# Side-chain changes in a minibinder against virginiamycin B lyase

The target was virginiamycin B lyase: MPRRPQFTAYDVSSGGTGPYSLATGPGPGGGALWFTYAGDGRIGRFVPGGGGLTSFALAPDSRPTVLTPGPDAALWFTLNGAGRIGRISGDGEVREYAPPTADSGPYGIATGPDGALWFTEMTPGRIGRLTPEGEFTEFPLAVPGAFPSMLVAGADGRALWCTLNQAHAVARVALDGTVTAHPLPTPGAAPVGIAVSPDGSVWCTEIAAGALARLAPDGRVTEHPLPDRETARPHAVTVAPDGTVWCTAWGTGRVCALAPDGTVLAYEQLPGEAPEPHGITTGPDGAVWTALERGELVRVD

The starting minibinder was: MSEKSKRFFERFKKFFIEKFGVDEKDFDELPEDVKGAFYFVISIFAPDENIDPEKSAAINSFAKFLYKLFLKWKKKK

Predicted structure:
């Protein structure tokens, strides 16, 4: 019997800016939520259960955007405004790395199965790879103007998956940089967020089409419209440990839960006036959390 | 979209139209697939509602990319 999600909001606003992307990382009590303040150049750390909120300053215009747990007990993140990759340790030590391509516009970042940080260079149309030791490799995409966006490690330990927002496709990125594109069925789908389920399915949001797409391990693609697809603008997606697929509807201020087969289980309004959800993840407490750029982290029960 | 994102969208539209000499009617008629890139760019920059598009190298880079998409669409139109 599907359970209606309940929301608990935690105010993390500071100076009029709020969280954009979030991930679980090191902290007391088994971990903390780490997140980006894209608007004023900070990294935040929130410990659920009363352990507090800390922030770590970066350059104000650096625009930290997506962050991910690294292979090394640190958080790695893109500095979209500065054109760099950042790393922050559990105690707040920050390092930055400049990719070879200037003005790269990095956005998506994930730890690959090879232990390197893989990231997207949106406007140049490249996939980047950065070792924890600081060595860069860049792989140009064959499709001009593909606008690579988000990426995630695949389930088989041999590749990553990446959304190509303006090729309207998801791509498999092998560890040698070989890219194989899989067109989405809806022309102009414009995918953004991407996640992998336990069965190896690849899920992505289609911000223009108002749907989620599922690419099964055998290559079949199904699409699952949100109830208000014309305005929903789904943005980020994650798969919870139980296989439930969760996405944010940036355009309407909602969160959606889908069964592993794509059946919509819930589509609920986030708290507050005109919330603007971006990132979504499984928190250190096992619950789903989303970042409301308005200034809140929201736990979904 | 939030009121903040709507305000940024209008500022970005004005900047884009003036920078590239685009007819406002053509901008308003952009198809949803091309708008998918615009929605995404808005979501990246709207968190800093005080950002000045004319002074941001990052916004200018995205604007040039978006203009290439606009030209590709207009050629087909």
């Amino acid at each position: 019997m599907p359970r209606r999600p309940q929301f608990t909001a935690y105010d993390v606003s500071s100076g009029g800016t709020g969280p954009y992307s979030l991930a679980t990382g090191p902290g007391p009590g088994g971990g903390a939520l780490w997140f980006t303040y894209a608007g004023d150049g900070r990294i935040g750390r929130f410990v659920p259960g009363g352990g507090g909120l800390t922030s770590f300053a970066l350059a104000p215009d650096s625009r930290p955007t997506v962050l991910t747990p690294g292979p090394d007990a640190a958080l790695w993140f893109t500095l979209n405004g500065a054109g760099r990759i950042g790393r922050i340790s559990g105690d707040g030590e920050v390092r930055e790395y400049a990719p070879p391509t200037a003005d790269s516009g990095p956005y998506g970042i994930a730890t690959g199965p090879d232990g390197a940080l893989w990231f997207t260079e949106m406007t140049p149309g490249r996939i980047g790879r950065l070792t924890p030791e600081g060595e860069f490799t860049e792989f140009p995409l064959a499709v001009p103007g593909a606008f690579p966006s988000m990426l995630v490690a695949g389930a088989d330990g041999r590749a990553l998956w990446c959304t190509l927002n303006q090729a309207h496709a998801v791509a498999r990125v092998a560890l040698d940089g070989t890219v194989t594109a899989h067109p989405l069925p809806t022309p102009g789908a414009a995918p953004v967020g991407i996640a992998v389920s336990p069965d190896g399915s690849v899920w992505c949001t289609e911000i223009a089409a108002g749907a989620l797409a599922r690419l099964a391990p055998d290559g079949r693609v199904t699409e699952h419209p949100l109830p208000d697809r014309e305005t929903a603008r789904p943005h980020a997606v994650t798969v919870a440990p139980d296989g439930t697929v969760w996405c944010t509807a940036w355009g309407t201020g909602r969160v959606c839960a889908l069964a592993p087969d794509g059946t919509v289980l819930a589509y609920e309004q986030l708290p507050g006036e005109a919330p603007e959800p971006h990132g979504i993840t499984t928190g250190p407490d096992g619950a789903v959390w989303t970042a409301l750029e308005r200034g809140e982290l929201v736990r979904v029960d | 979209m939030s009121e903040k994102s709507k305000r940024f969208f209008e500022r970005f539209k004005k900047f884009f139209i003036e920078k590239f000499g685009v007819d406002e009617k053509d901008f308003d008629e952009l198809p949803e697939d091309v708008k998918g890139a615009f929605y995404f760019v808005i979501s990246i920059f709207a968190p800093d509602e005080n950002i000045d598009p004319e002074k941001s190298a990052a916004i200018n880079s995205f604007a040039k990319f978006l203009y290439k998409l606009f030209l590709k669409w207009k050629k087909k139109k």

All structures and binding effects described here were computed rather than measured and, however plausible, remain predictions.

1. S61N was evaluated, and this variant was predicted to bind more strongly than the starting design. In binder helix 4, Ser61 had hydrogen-bonded to target Thr123, whereas Asn61 bonded to the backbone of target Asp103. Binder Phe62 also gained packing against target Asn80 and Gly105. The longer amide may have reached a better partner and helped its neighbour settle. S61N was carried forward.

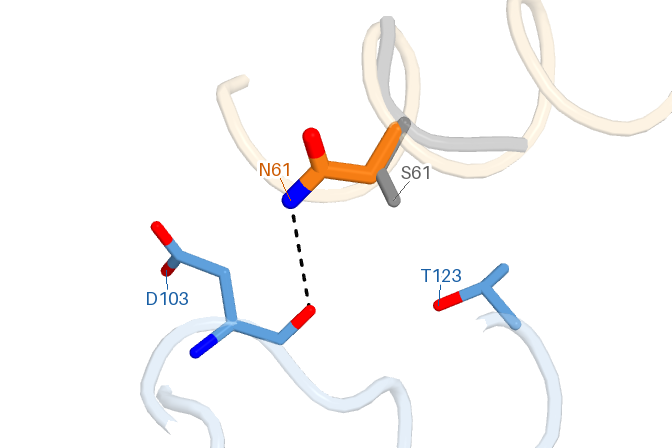
S61N beside target Asp103 and Thr123, with the old side chain gray, the new one orange and target residues blue. Throughout, dashed lines are the polar contacts of just the one model drawn; the text follows the consensus of the predictions, so the two can differ.

2. The modelled complex with the F62Y variant was about as tight as that of the best design so far. This helix 4 ring still lay against target Asn80, Met122, Thr123 and Phe147, and tyrosine added hydrogen bonds to Asn80 and the Gly105 backbone. Those bonds may only have repaid the cost of taking a hydroxyl out of water. The binder kept Phe62.

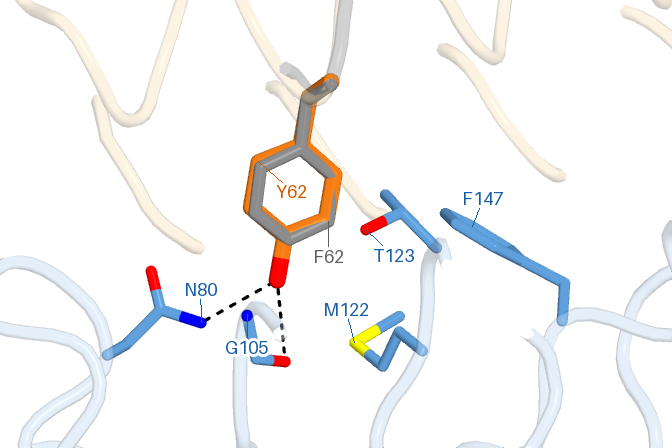
F62Y among target Asn80, Gly105, Met122, Thr123 and Phe147.

3. For predicted binding, F45M was roughly neutral. In binder helix 3, methionine rested against target Arg63 as phenylalanine had, suggesting that a ring was not essential there. Arg63 lost its salt bridge to binder Asp48 and its hydrogen bond to the binder's Ile44 backbone, yet no clear penalty followed. Phe45 stayed.

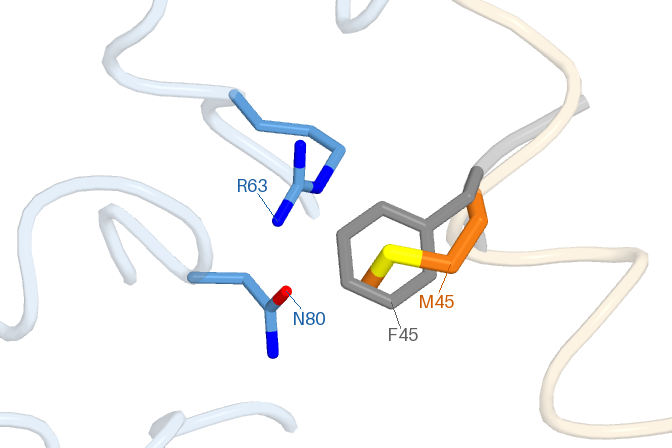
F45M near target Arg63 and Asn80.

4. N61Y was tested and gave weaker computed binding than the best design so far. Tyrosine leaned on target Asp103 without making asparagine's hydrogen bond to its backbone, and binder Phe62 lost contact with target Gly105. A compact polar group apparently suited this spot better than a bulky ring, so Asn61 remained.

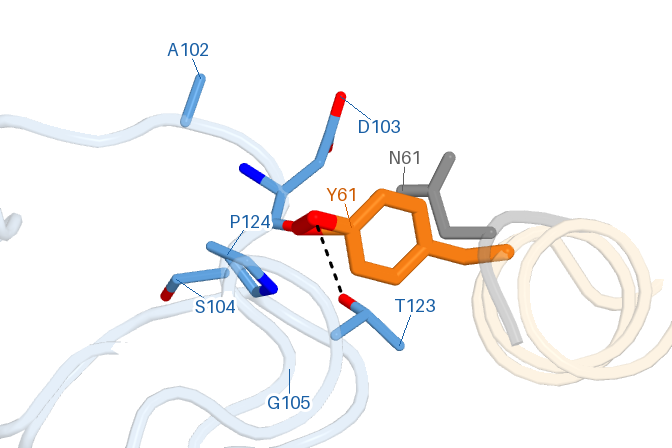
N61Y with target Asp103, Gly105, Thr123 and their neighbours.

5. The target was predicted to hold the I42F variant about as tightly as the best design so far. Ile42 in binder helix 3 had packed against target Trp250, which the larger phenylalanine only grazed. Elsewhere, binder Met1 lost a backbone hydrogen bond with target Gly251 while binder Asn61 gained a bond to target Thr123, so gains and losses may have cancelled. Ile42 was retained.

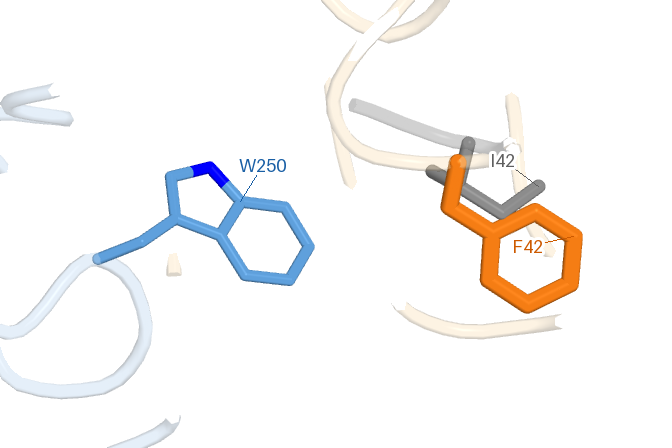
I42F beside target Trp250.

6. As far as modelled binding went, I51F made little difference. Ile51, in a binder loop, had only brushed target Arg63, and phenylalanine found no lasting contact with the target. Extra hydrophobic surface generally helps only when it can be buried, and this position seemed too peripheral for that. The change was dropped.

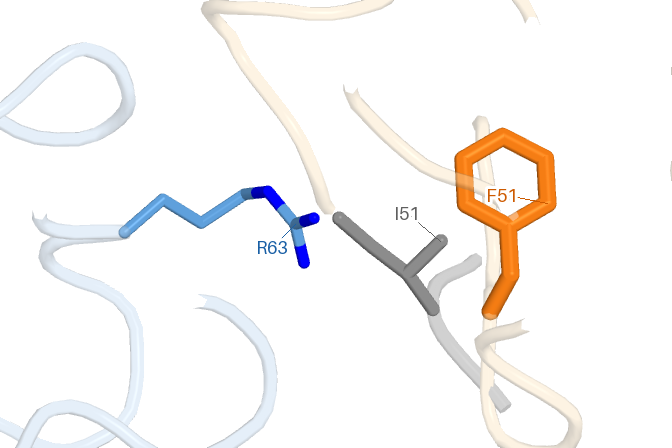
I51F near target Arg63.

7. On evaluation, D33S bound more strongly in the prediction than the best design so far. Both residues, early in binder helix 3, touched target Gly188 and hydrogen-bonded through their backbone to target Gln166, so the local contacts did not explain the gain. Shedding a charge that is costly to bury may have helped, as may a new hydrogen bond between binder Asn61 and target Thr123. D33S was carried forward with S61N.

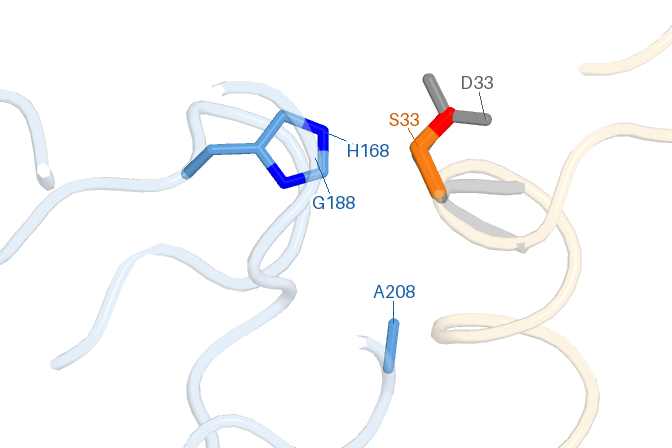
D33S with target His168, Gly188 and Ala208.

8. The computed complex with the F65Y variant was about as tight as that of the best design so far. In binder helix 4, tyrosine preserved the packing against target Thr123, Gly145 and Phe147 and added a hydrogen bond to the Gly145 backbone. As at position 62, an extra bond brought no clear benefit, perhaps because water had served that partner equally well. Phe65 stayed.

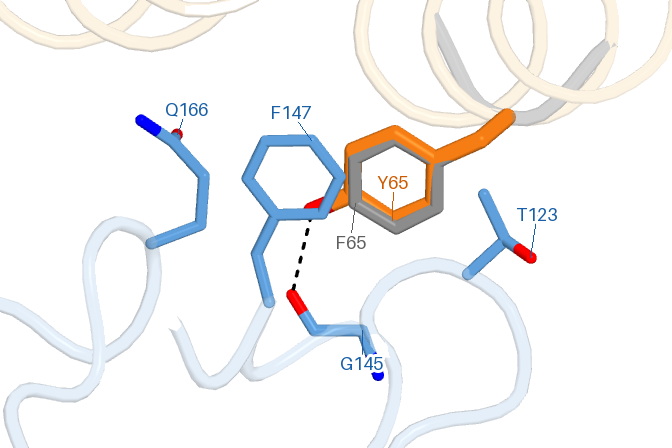
F65Y among target Thr123, Gly145, Phe147 and Gln166.

9. In terms of predicted affinity, S33A was essentially neutral. Alanine kept the contact with target Gly188 and the hydrogen bond to target Gln166, which needed only the binder's backbone. This suggested that the earlier gain had come from removing aspartate rather than supplying a hydroxyl. Ser33 was retained.

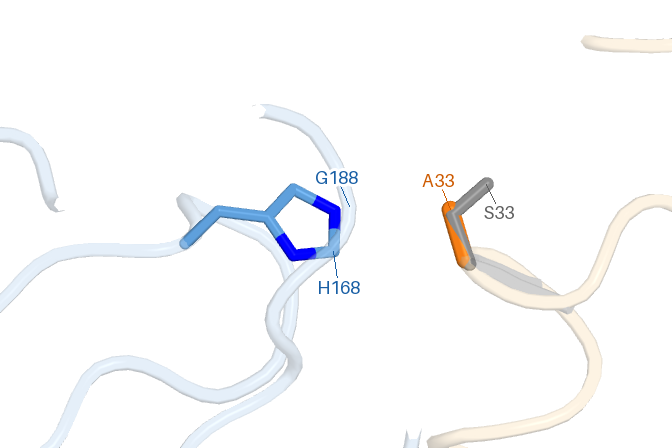
S33A beside target His168 and Gly188.

10. E32L was evaluated, and its expected binding was similar to that of the best design so far. In binder helix 3, the salt bridge from Glu32 to target Arg233 gave way to leucine packing against target Ala208. Binder Tyr39 lost its hydrogen bond to Arg233 but gained contact with target Trp250. Nonpolar packing may have offset the lost polar bonds. Glu32 remained.

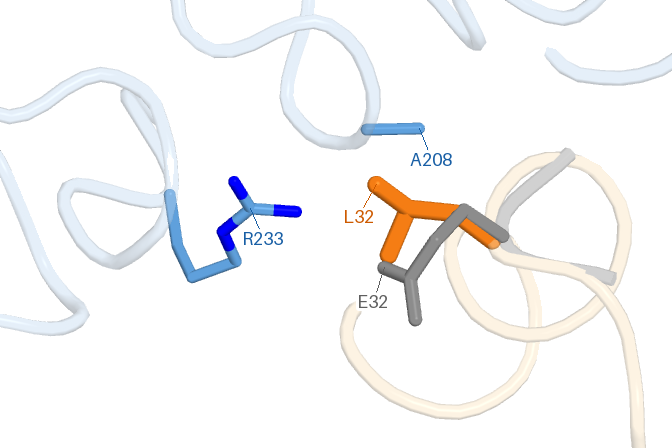
E32L with target Ala208 and Arg233.

11. The modelled complex with the A37K variant was far less tight than that of the best design so far. Ala37 in binder helix 3 had nestled against target Phe147 and Gln166, and lysine touched only Gln166. Binder Val41 also left Phe147, and the binder lost backbone hydrogen bonds from Ser33 to Gln166 and from Met1 to target Gly251. A long, charged side chain probably could not fit where a methyl group had, and displaced the helix. Ala37 was kept.

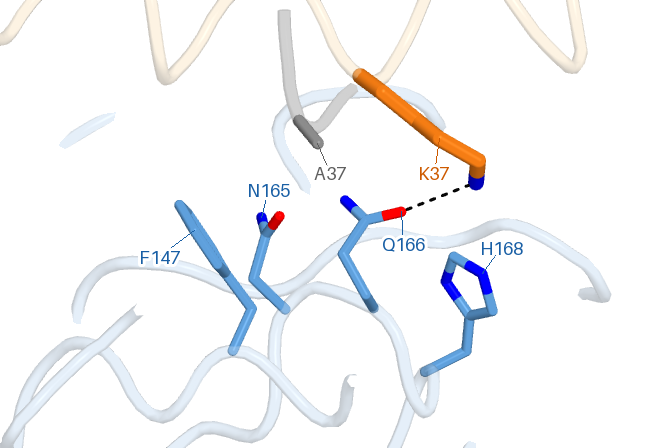
A37K among target Phe147, Asn165, Gln166 and His168.

12. For computed binding, F40I was beneficial. In the middle of binder helix 3, isoleucine kept the contacts with target Tyr107, Met122, Phe147 and Val192 and exchanged Ser149 for Asn165. Binder Tyr39 gained packing against target Ile207 and Trp250, and binder Lys4 bonded to the backbone of target Gly16, although binder Val41 and Ser43 lost contacts. The smaller, branched side chain may have let the helix sit more comfortably on this largely hydrophobic patch. F40I was carried forward with S61N and D33S.

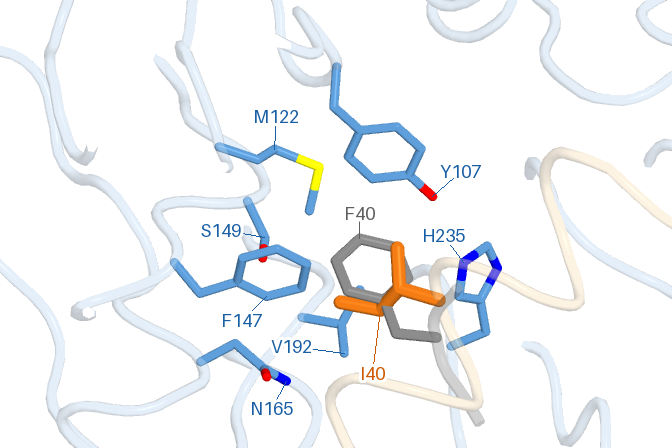
F40I with target residues including Tyr107, Met122, Phe147, Ser149, Asn165 and Val192.

13. F65I was tested, and its predicted binding roughly matched the best design so far. Isoleucine lost target Gly145 but still met Thr123 and Phe147, suggesting that this position did not require an aromatic ring. The change was not adopted.

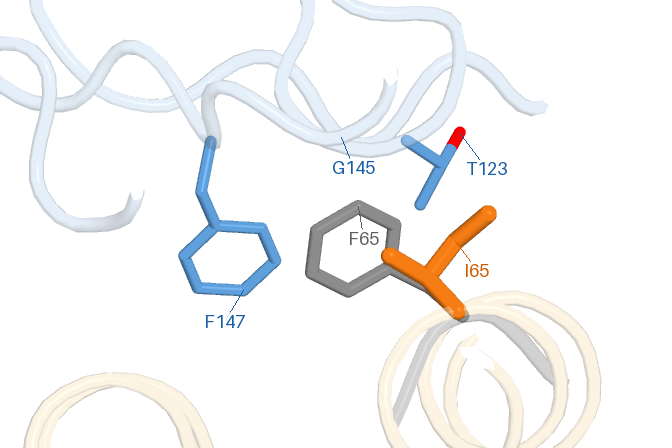
F65I beside target Thr123, Gly145 and Phe147.

14. The target was computed to hold the F62I variant about as tightly as the best design so far. Binder Phe62 had touched target Asn80, Gly105, Met122, Thr123 and Phe147, whereas isoleucine reached only Thr123. Binder Ile40 also lost Met122. The contacts did not explain why so much packing could be spared. Phe62 stayed.

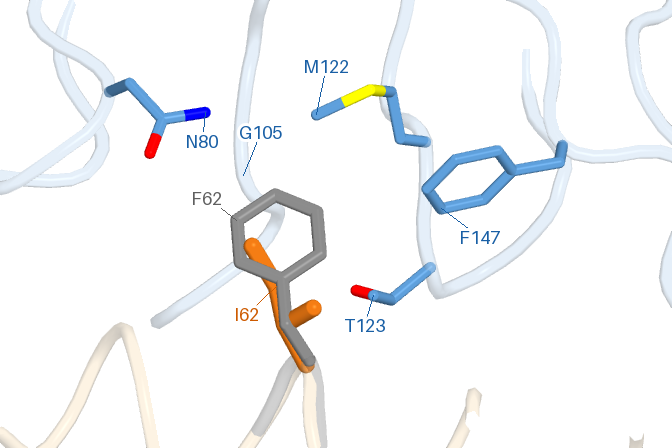
F62I among target Asn80, Gly105, Met122, Thr123 and Phe147.

15. As far as predicted binding went, Y39F was about neutral. The ring in binder helix 3 still lay against target Ile207, Arg233 and Trp250, but the hydrogen bond to Arg233 disappeared. The hydroxyl therefore seemed to contribute little overall. Tyr39 was retained.

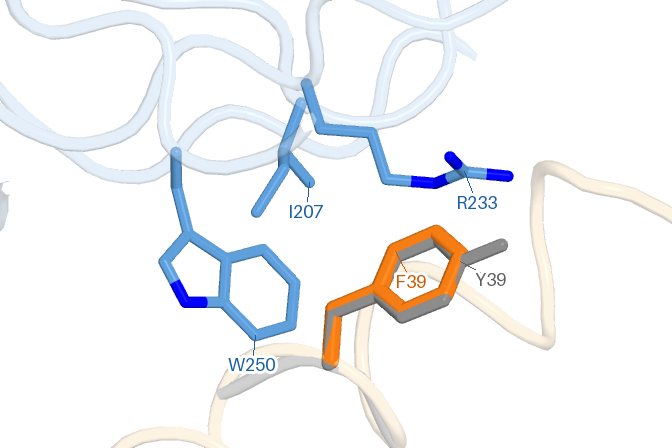
Y39F with target Ile207, Arg233 and Trp250.

16. F65H was evaluated and was expected to bind about as strongly as the best design so far. The more polar histidine only skimmed target Thr123 and gave up the packing against Gly145 and Phe147. Together with the tyrosine and isoleucine variants, this implied that binder position 65 contributed less than its contacts suggested. Phe65 remained.

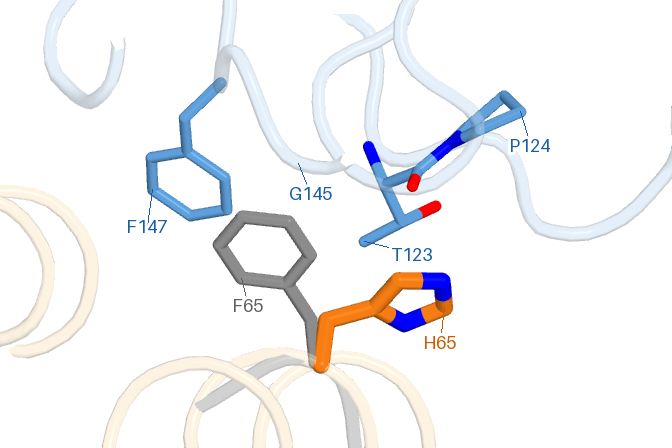
F65H near target Thr123, Pro124, Gly145 and Phe147.

The best design overall was D33S/F40I/S61N, which had a confidently modelled interface and was predicted to bind far better than the starting design: MSEKSKRFFERFKKFFIEKFGVDEKDFDELPESVKGAFYIVISIFAPDENIDPEKSAAINNFAKFLYKLFLKWKKKK

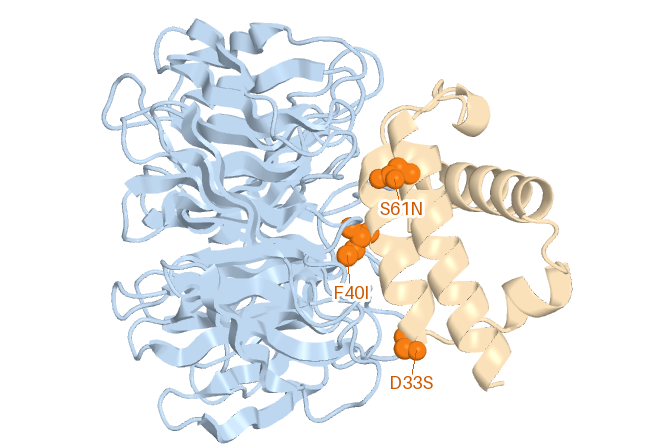
The whole final complex, with the target pale blue, the binder pale orange and the D33S/F40I/S61N side chains as orange spheres.

Taken together, the predictions favored a binder anchored by helix 3. They preferred isoleucine to phenylalanine at position 40, against target Tyr107, Met122, Phe147 and Val192. They also favored keeping alanine at 37, beside target Phe147 and Gln166, and placing a small, uncharged residue at 33. Either tyrosine or phenylalanine served at 39, against target Ile207, Arg233 and Trp250. In helix 4, asparagine was preferred at 61, although it had no steady target contact in the final model and its benefit may have been indirect.

Binder Ser2 and Ser5 bonded to target Glu276, binder Lys4 paired with target Glu293, and binder Ile44 and Asp48 met target Arg63, but these positions were never varied. Binder positions 32, 42, 45, 51, 62 and 65 tolerated the changes tried without gaining from them, even when hydrogen bonds were added. The predictions argued against aspartate at 33, a bulky ring at 61 and, above all, a long, charged side chain at 37.